# Editing a nanobody against a Bifidobacterium HotDog ACOT-type protein

## The starting design

The starting design was a 124-residue nanobody modelled against a HotDog ACOT-type domain-containing protein from Bifidobacterium. All structures and effects on binding described here were computed, and none was measured. Residues are numbered sequentially along each chain, without an antibody numbering scheme.

Target sequence: MTESIYKVHIGDFFVEPRMLNHLRITHGGAMIRECDSALGLLAEKYVNGRVLTVSIRDFSFKQRTHVGDRIDFEVTMIATSTHTMTFYVNVLMLGFGRQPVTVGEGVFVFIAVDENFNPSPVPALEVHSSDQEKFIRAVRKRYGLSLDDVAAA

Starting nanobody: QVQLQESGGGLEQAGDSLRLSCAASGLTDNGVGEGWFRQAPGKEREFVAYILRVGGRKYYTNSVKGRFTISRDNAKNTVYLQMNSLKPEDTAVYYCARFELHLIGGRFEIIEYWGQGTQVTVSS

Here is the predicted structure of the unmutated complex.
Amino acid sequence: MTESIYKVHIGDFFVEPRMLNHLRITHGGAMIRECDSALGLLAEKYVNGRVLTVSIRDFSFKQRTHVGDRIDFEVTMIATSTHTMTFYVNVLMLGFGRQPVTVGEGVFVFIAVDENFNPSPVPALEVHSSDQEKFIRAVRKRYGLSLDDVAAA
Amino acid sequence: QVQLQESGGGLEQAGDSLRLSCAASGLTDNGVGEGWFRQAPGKEREFVAYILRVGGRKYYTNSVKGRFTISRDNAKNTVYLQMNSLKPEDTAVYYCARFELHLIGGRFEIIEYWGQGTQVTVSS
Repeated sequence: MTESIYKVHIGDFFVEPRMLNHLRITHGGAMIRECDSALGLLAEKYVNGRVLTVSIRDFSFKQRTHVGDRIDFEVTMIATSTHTMTFYVNVLMLGFGRQPVTVGEGVFVFIAVDENFNPSPVPALEVHSSDQEKFIRAVRKRYGLSLDDVAAA
Repeated sequence: QVQLQESGGGLEQAGDSLRLSCAASGLTDNGVGEGWFRQAPGKEREFVAYILRVGGRKYYTNSVKGRFTISRDNAKNTVYLQMNSLKPEDTAVYYCARFELHLIGGRFEIIEYWGQGTQVTVSS
């Protein structure tokens, strides 16, 4: 049984000084690189093999972050195809005694490849709950993805 | 329509250098990356080098690391393979390949495009 990748938390870290732009605000590219690295490890585990980042879509930042802010990536696999995996990422800022706040979001697409760089099979996405199904449908609709084959098993 | 044309193959002696070019036309913005693969007589096609579009990361098979370098000239839509310190084991037909990510029927799918190949022969 493949584990569900639904609102899984990866990349729990603190913003460091080297991540700042000249205005002392977290550089968007640094956040994207952190997310890509953490998500790549998750994708490699899912396919038990090598993956490549093929697309980063509509990645946006809704609030500034500063040194010492605690960042977490909440990820959901929203689609698979023969050789690809599509992840939705919700970037959370965690505060002491406060509710997590969304500071960014985006979509990453990975391809699975074998040791000879041939595209390789990806296990089909499994939907295990109605909450997961509703979430995936909502996100797929936003990004123009097919709503087929999303029903919970 | 994506089309790939390899050039630069030829006959070399061991220890020599050779540069392969892969000229591309009909490209879309959907590129995943480009790479070089090779096939020796009686063997399966094997990966040599790959360069990603996102971030430009380069990958090499172990037997060519330190000897071969992949690079891309976006202005010319051309990918190069610089092959130094050639060995007889490098003898093969070299193929250029491009992977593209397409949204087909609401799903992301990979489309592969391949060139016709260029022969590289390395004698002792």

The nanobody lay across the target's strands and neighbouring loops. Its framework residues Phe37 and Phe47, with Tyr50 and Tyr59 of CDR2, gathered around target Phe117. Binder Leu52 and Tyr59 met target Leu52, and Val32 of CDR1 rested on target Val54.

In CDR3, Phe99 and Glu112 touched target Pro119, Leu101 met target Val54 and Val109, and Ile110 met target Thr84 and Ile111. The Phe108 ring lay against target Arg57, Val109 and Leu145. Backbone hydrogen bonds linked binder Phe108 to target Ser81 and Thr84, and binder Gly106 to target Ser146.

Each variant carried one edit to the best design so far, called the incumbent.

## Variant 1: E112Q

With E112Q, predicted binding went up. Glutamine retained this CDR3 position's contact with target Pro119, while binder Val54 in CDR2 gained contacts with target Thr53, Val54 and Ile56. Glutamine is close to glutamate in size but uncharged, so it may have been easier to place beside a nonpolar proline. The local contacts did not explain the distant CDR2 gains. This variant became the incumbent.

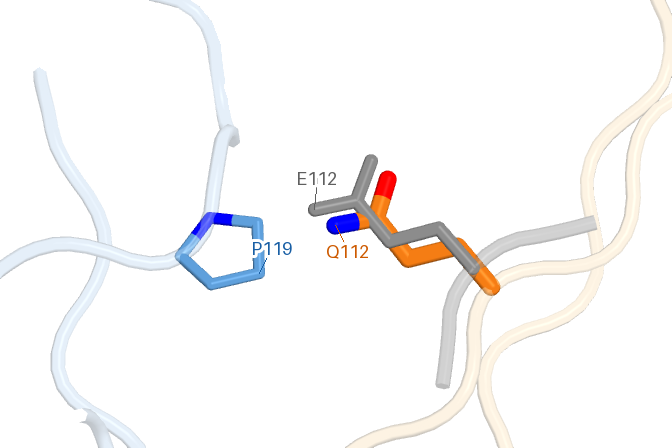
E112Q beside target Pro119, with the old side chain gray, the new one orange and target residues blue. Dashes in these pictures mark polar contacts in a single prediction; the description keeps to bonds found in a majority of the models.

## Variant 2: F108Y

F108Y, compared with the incumbent, was predicted to preserve affinity. Tyrosine kept the CDR3 backbone bonds and the contacts with target Val109 and Leu145, but exchanged packing against target Arg57 for a hydrogen bond. A hydroxyl gives up water to make such a bond, which may explain the even trade. Phe108 was retained.

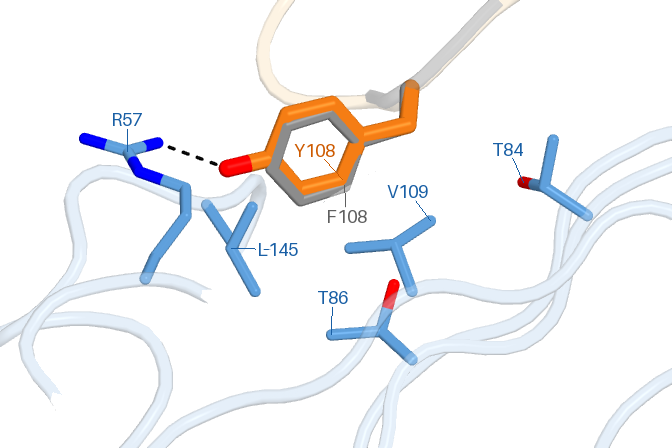
F108Y with target Arg57, Thr84, Thr86, Val109 and Leu145.

## Variant 3: F108L

For F108L, computed binding was steady. The smaller leucine kept target Val109 and the backbone bonds but no longer reached target Arg57 or Leu145. Nearby, binder Glu109 gained hydrogen bonds to target Thr82, and Ile110 moved from target Thr84 to His83. The binder's Leu101 lost target Val109, and its Gly106 lost the bond to target Ser146. CDR3 apparently rearranged at little net cost, and the edit was not kept.

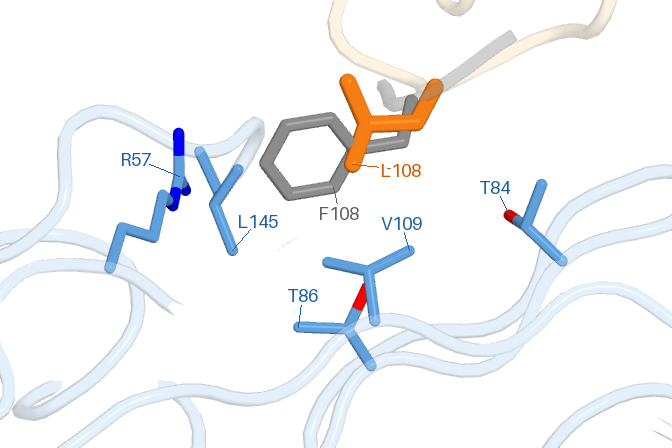
F108L with target Arg57, Thr84, Thr86, Val109 and Leu145.

## Variant 4: Y59W

Next to the incumbent, the Y59W variant was predicted to bind about equally well. Tryptophan at this CDR2 position touched target Leu52 and Phe117, just as tyrosine had. The larger ring found no new partner, so its extra surface probably added little. Tyr59 stayed.

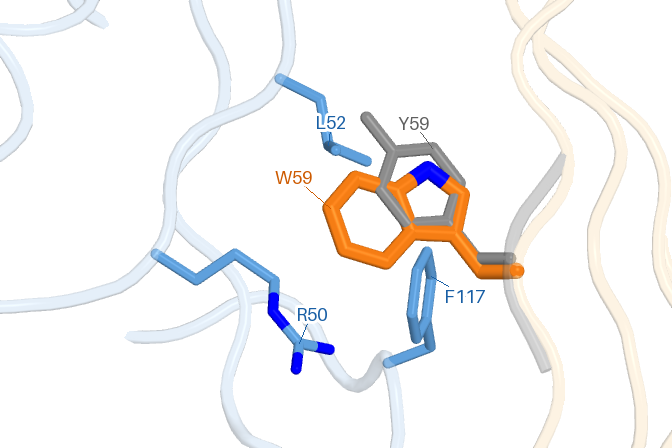
Y59W with target Arg50, Leu52 and Phe117.

## Variant 5: G33L

Once G33L was introduced, binding was expected to increase relative to the incumbent. Gly33 in CDR1 had made no consistent contact with the target, and leucine only grazed target Leu52. So light a touch hardly accounted for the gain. Leucine may have filled space near that hydrophobic surface or restricted a backbone that glycine left flexible. The edit was carried forward alongside E112Q.

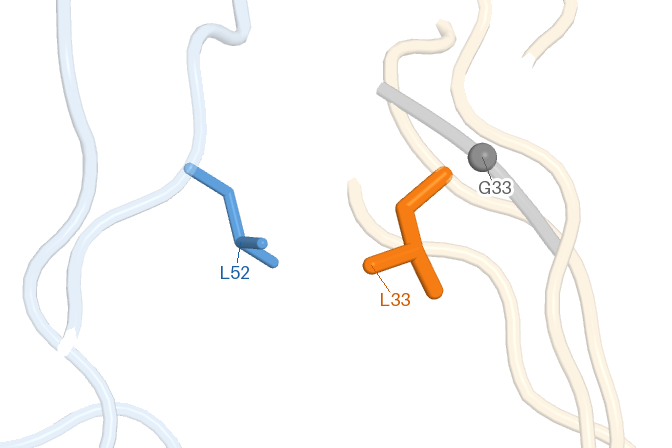
G33L with target Leu52.

## Variant 6: F108Y

Against the new incumbent, F108Y left predicted binding essentially unchanged. In this background, Phe108 also touched target Thr86. Tyrosine lost that contact and again replaced packing against target Arg57 with a hydrogen bond, while the backbone bonds and contacts with target Val109 and Leu145 persisted. The exchange again appeared balanced, and it was set aside.

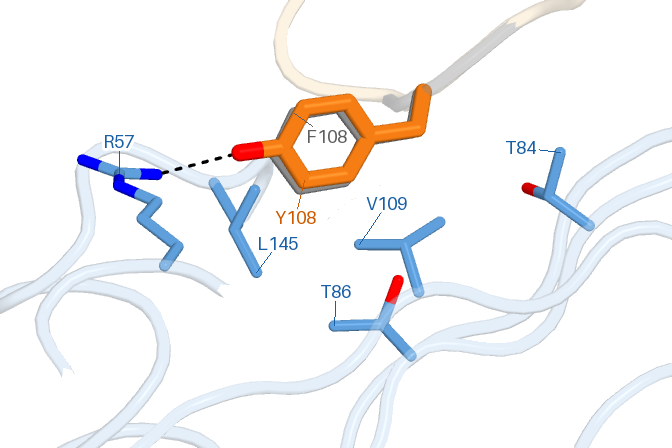
F108Y among target Arg57, Thr84, Thr86, Val109 and Leu145.

## Variant 7: G105E

With G105E, modelled binding stayed put. Both glycine and glutamate at this CDR3 position merely brushed target Ser146, although binder Arg107 gained a contact with that serine. The carboxylate found no partner and probably remained in solvent, where charge costs little. The incumbent kept Gly105.

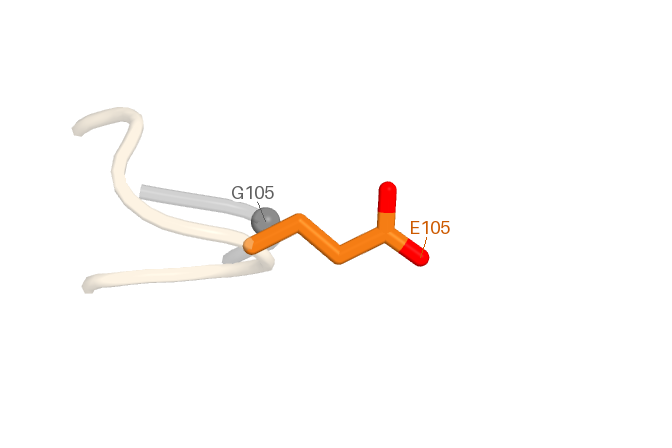
G105E, with no target residue near enough to be drawn.

## Variant 8: F108D

F108D, compared with the incumbent, was predicted to maintain affinity. Aspartate gave up the ring's packing against target Arg57, Thr86, Val109 and Leu145, and formed a salt bridge with that arginine. The charge pair may have offset the loss. However, leucine had also been tolerated without such a pair, suggesting that the unchanged backbone bonds to target Ser81 and Thr84 mattered more than the side chain. The edit was not adopted.

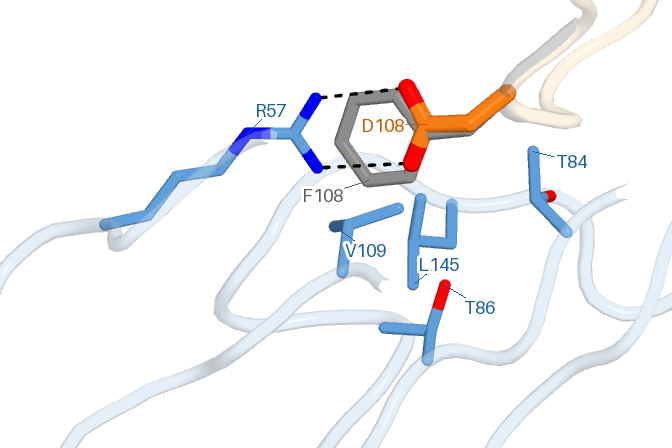
F108D with target Arg57, Thr84, Thr86, Val109 and Leu145.

## Variant 9: G55F

For G55F, predicted binding to the target was higher. Gly55 in CDR2 had lacked any lasting target contact. Phenylalanine reached Ile32, Arg33 and Asp36 on a target helix, as well as Ile56 on a strand. Isoleucines offer an aromatic ring a hydrophobic surface, and the methylene groups of charged residues can extend it. The gain plausibly came from covering this patch, which glycine could not reach. G55F joined E112Q and G33L in the incumbent.

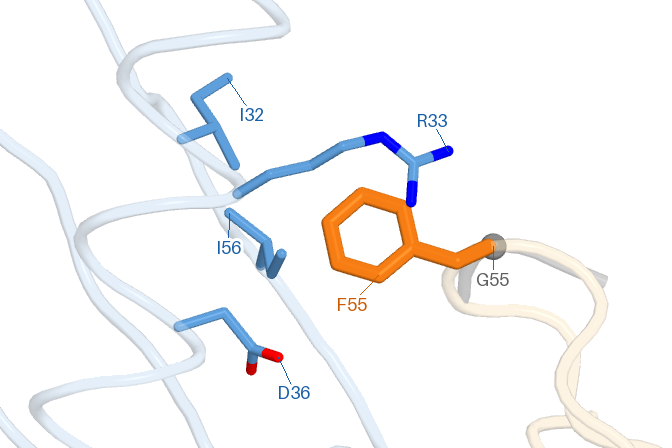
G55F with target Ile32, Arg33, Asp36 and Ile56.

## Variant 10: Y50D

Next to the incumbent, the Y50D variant bound about as well in the prediction. Tyr50 in CDR2 had by then been touching target Leu52 and Phe117 and hydrogen bonding to the latter's backbone. Aspartate kept only the packing against Phe117. Hydrogen bonds from binder Arg45 to target Asn116 and from binder Glu109 to the target Thr82 backbone also disappeared, while binder Leu101 gained target Val54. These mostly unfavorable changes did not explain the level outcome. Tyr50 was retained.

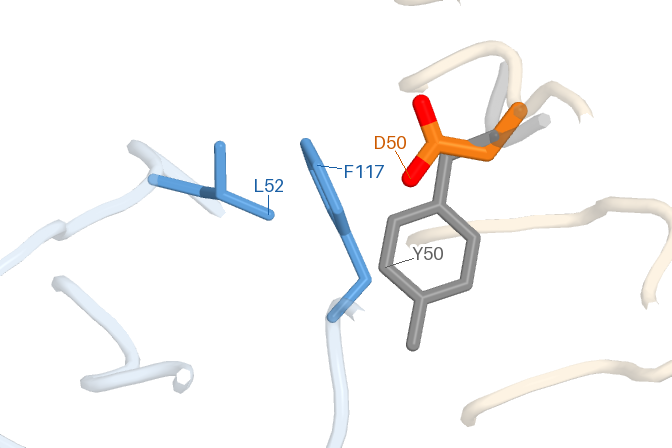
Y50D with target Leu52 and Phe117.

## Variant 11: Y50I

With Y50I in place, binding was expected to stay level with the incumbent. Isoleucine likewise touched only target Phe117, and the same bonds from binder Arg45 and Glu109 were lost. Binder Phe37 gained a contact with target Phe117. Since an acid and a branched hydrocarbon fared alike, neither tyrosine's ring nor its hydroxyl seemed essential. The incumbent stood.

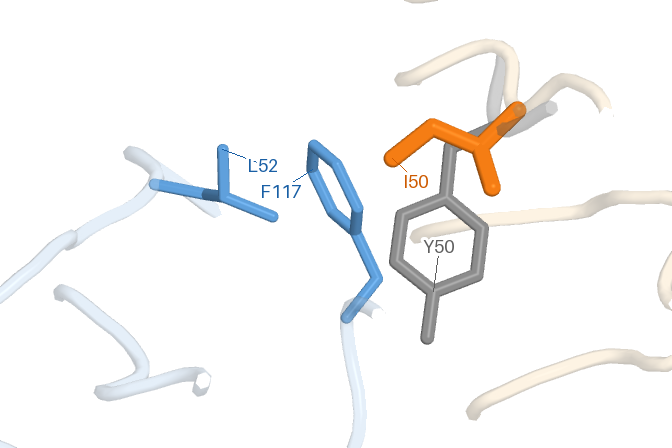
Y50I with target Leu52 and Phe117.

## Variant 12: Y59K

Against the incumbent, Y59K was predicted to leave the nanobody an equivalent binder. Lysine lost target Leu52 but still lay against target Phe117, presumably through its aliphatic stem. Binder Tyr50 and Glu109 lost their bonds to the target backbone, binder Phe99 lost target Ile111, and binder Leu101 gained target Val54. Tyrosine, tryptophan and lysine all reached Phe117, which may have been enough at this position. The edit was not kept.

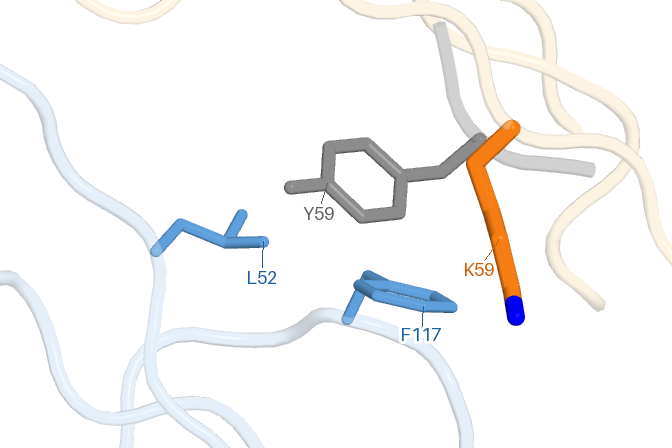
Y59K with target Leu52 and Phe117.

## Variant 13: Y50W

With Y50W, computed binding held its level. Tryptophan kept target Phe117 but lost target Leu52 and the tyrosine's hydrogen bond. Binder Leu33 settled against target Leu52, Val54 and Ile111, whereas binder Gln112 left target Pro119 and binder Glu109 lost its bond to the target Thr82 backbone. Packing thus appeared to be redistributed without net benefit, and Tyr50 remained.

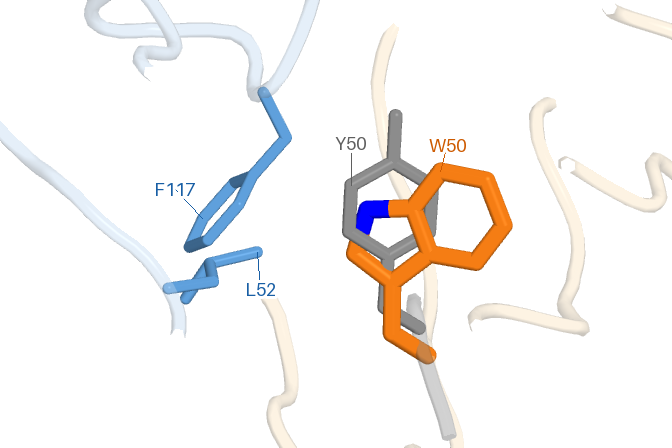
Y50W with target Leu52 and Phe117.

## Variant 14: F108Y

F108Y, compared with the incumbent now bearing Phe55, was predicted to preserve affinity. This time tyrosine kept all of phenylalanine's contacts and added the hydrogen bond to target Arg57. Even with no packing sacrificed, the bond brought no clear gain, consistent with its barely repaying the displacement of water. Phe108 was kept.

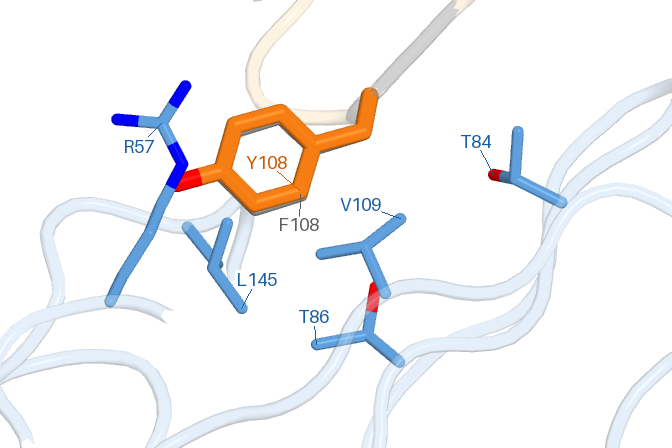
F108Y beside target Arg57, Thr84, Thr86, Val109 and Leu145.

## Variant 15: L101P

For L101P, predicted binding was lower. Leu101 in CDR3 had rested on target Val109, whereas proline only skimmed target Val54. Binder Phe99 also lost target Ile111, although binder Leu33 gained packing against target Leu52. Each lost contact had disappeared in an earlier variant without penalty, so neither seemed a sufficient explanation alone. Their combined loss may have mattered, or proline, which restricts the backbone and lacks an amide hydrogen, may have distorted CDR3. The edit was rejected.

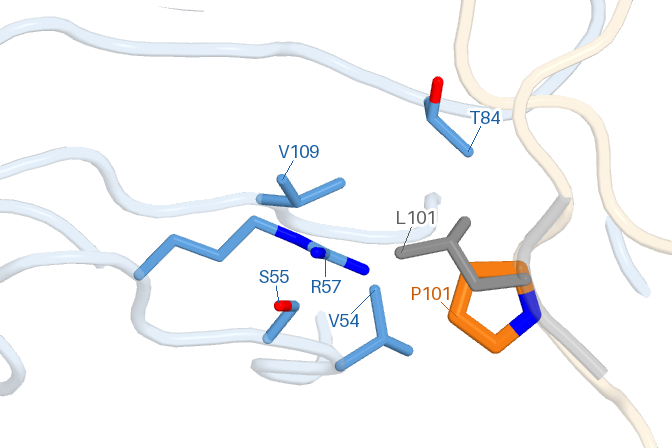
L101P with target Val54, Ser55, Arg57, Thr84 and Val109.

## Variant 16: F108L

Next to the incumbent, the F108L variant was modelled as binding similarly. Leucine lost target Arg57, Thr86 and Val109, keeping Leu145 and the backbone bonds to Ser81 and Thr84. It had kept Val109 instead in the earlier background, so no particular side-chain contact appeared necessary. The incumbent was unchanged.

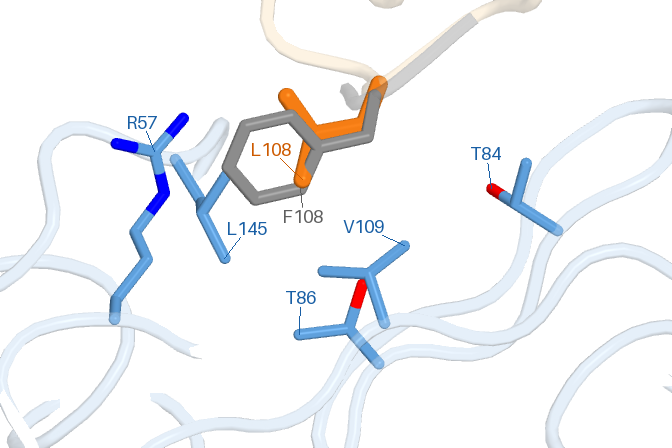
F108L among target Arg57, Thr84, Thr86, Val109 and Leu145.

## Variant 17: Q112S

Once Q112S was made, binding was expected to remain level with the incumbent. The shorter serine lost target Pro119 and found no regular partner, and binder Phe99 lost target Ile111. This tolerance suggested that E112Q had helped by removing a negative charge more than through any contact peculiar to glutamine. Gln112 was retained.

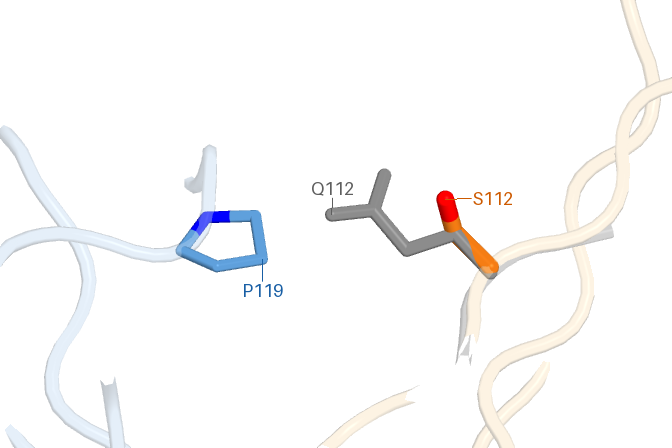
Q112S with target Pro119.

## The final design

The best design overall combined E112Q, G33L and G55F. It was predicted to bind far better than the starting nanobody, and its interface was modelled with confidence.

Final nanobody: QVQLQESGGGLEQAGDSLRLSCAASGLTDNGVLEGWFRQAPGKEREFVAYILRVFGRKYYTNSVKGRFTISRDNAKNTVYLQMNSLKPEDTAVYYCARFELHLIGGRFEIIQYWGQGTQVTVSS

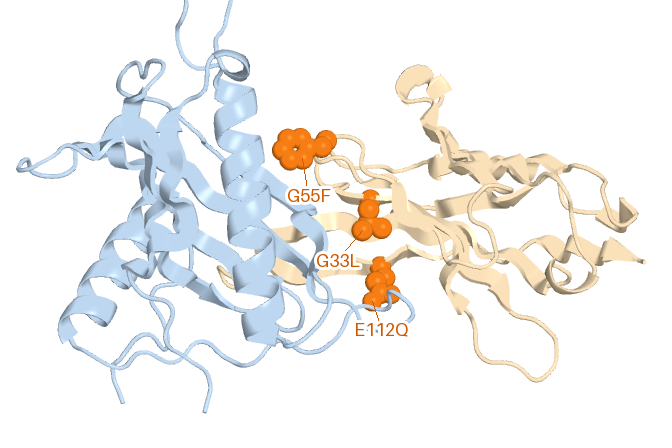
The final complex, with the target pale blue, the binder pale orange and side chains differing from the start shown as orange spheres.

## What the target asked of a binder

The predictions favored hydrophobic side chains in place of two glycines. An aromatic ring at binder position 55 covered the patch around target Ile32 and Ile56, and leucine at position 33 helped near target Leu52, for less evident reasons. At position 112, beside target Pro119, they favored a neutral polar residue.

Much of the remaining interface was carried by binder Phe47, Tyr50 and Tyr59 around target Phe117, and by nonpolar Val32, Leu52, Val54, Phe99, Leu101 and Ile110 along the target's strands. Positions 50 and 59 accepted varied side chains, all of which still reached target Phe117. Position 108 accepted aromatic, aliphatic and acidic residues, always with its backbone bonded to target Ser81 and Thr84. Salt bridges from binder Arg57 to target Asp36 and from binder Arg107 to target Asp149 were also present, although their contributions were not tested.

The predictions argued against proline at binder position 101 and glutamate at position 112. They gave no reason to enlarge the rings at positions 50 and 59, or to trade Phe108 for a polar partner to target Arg57.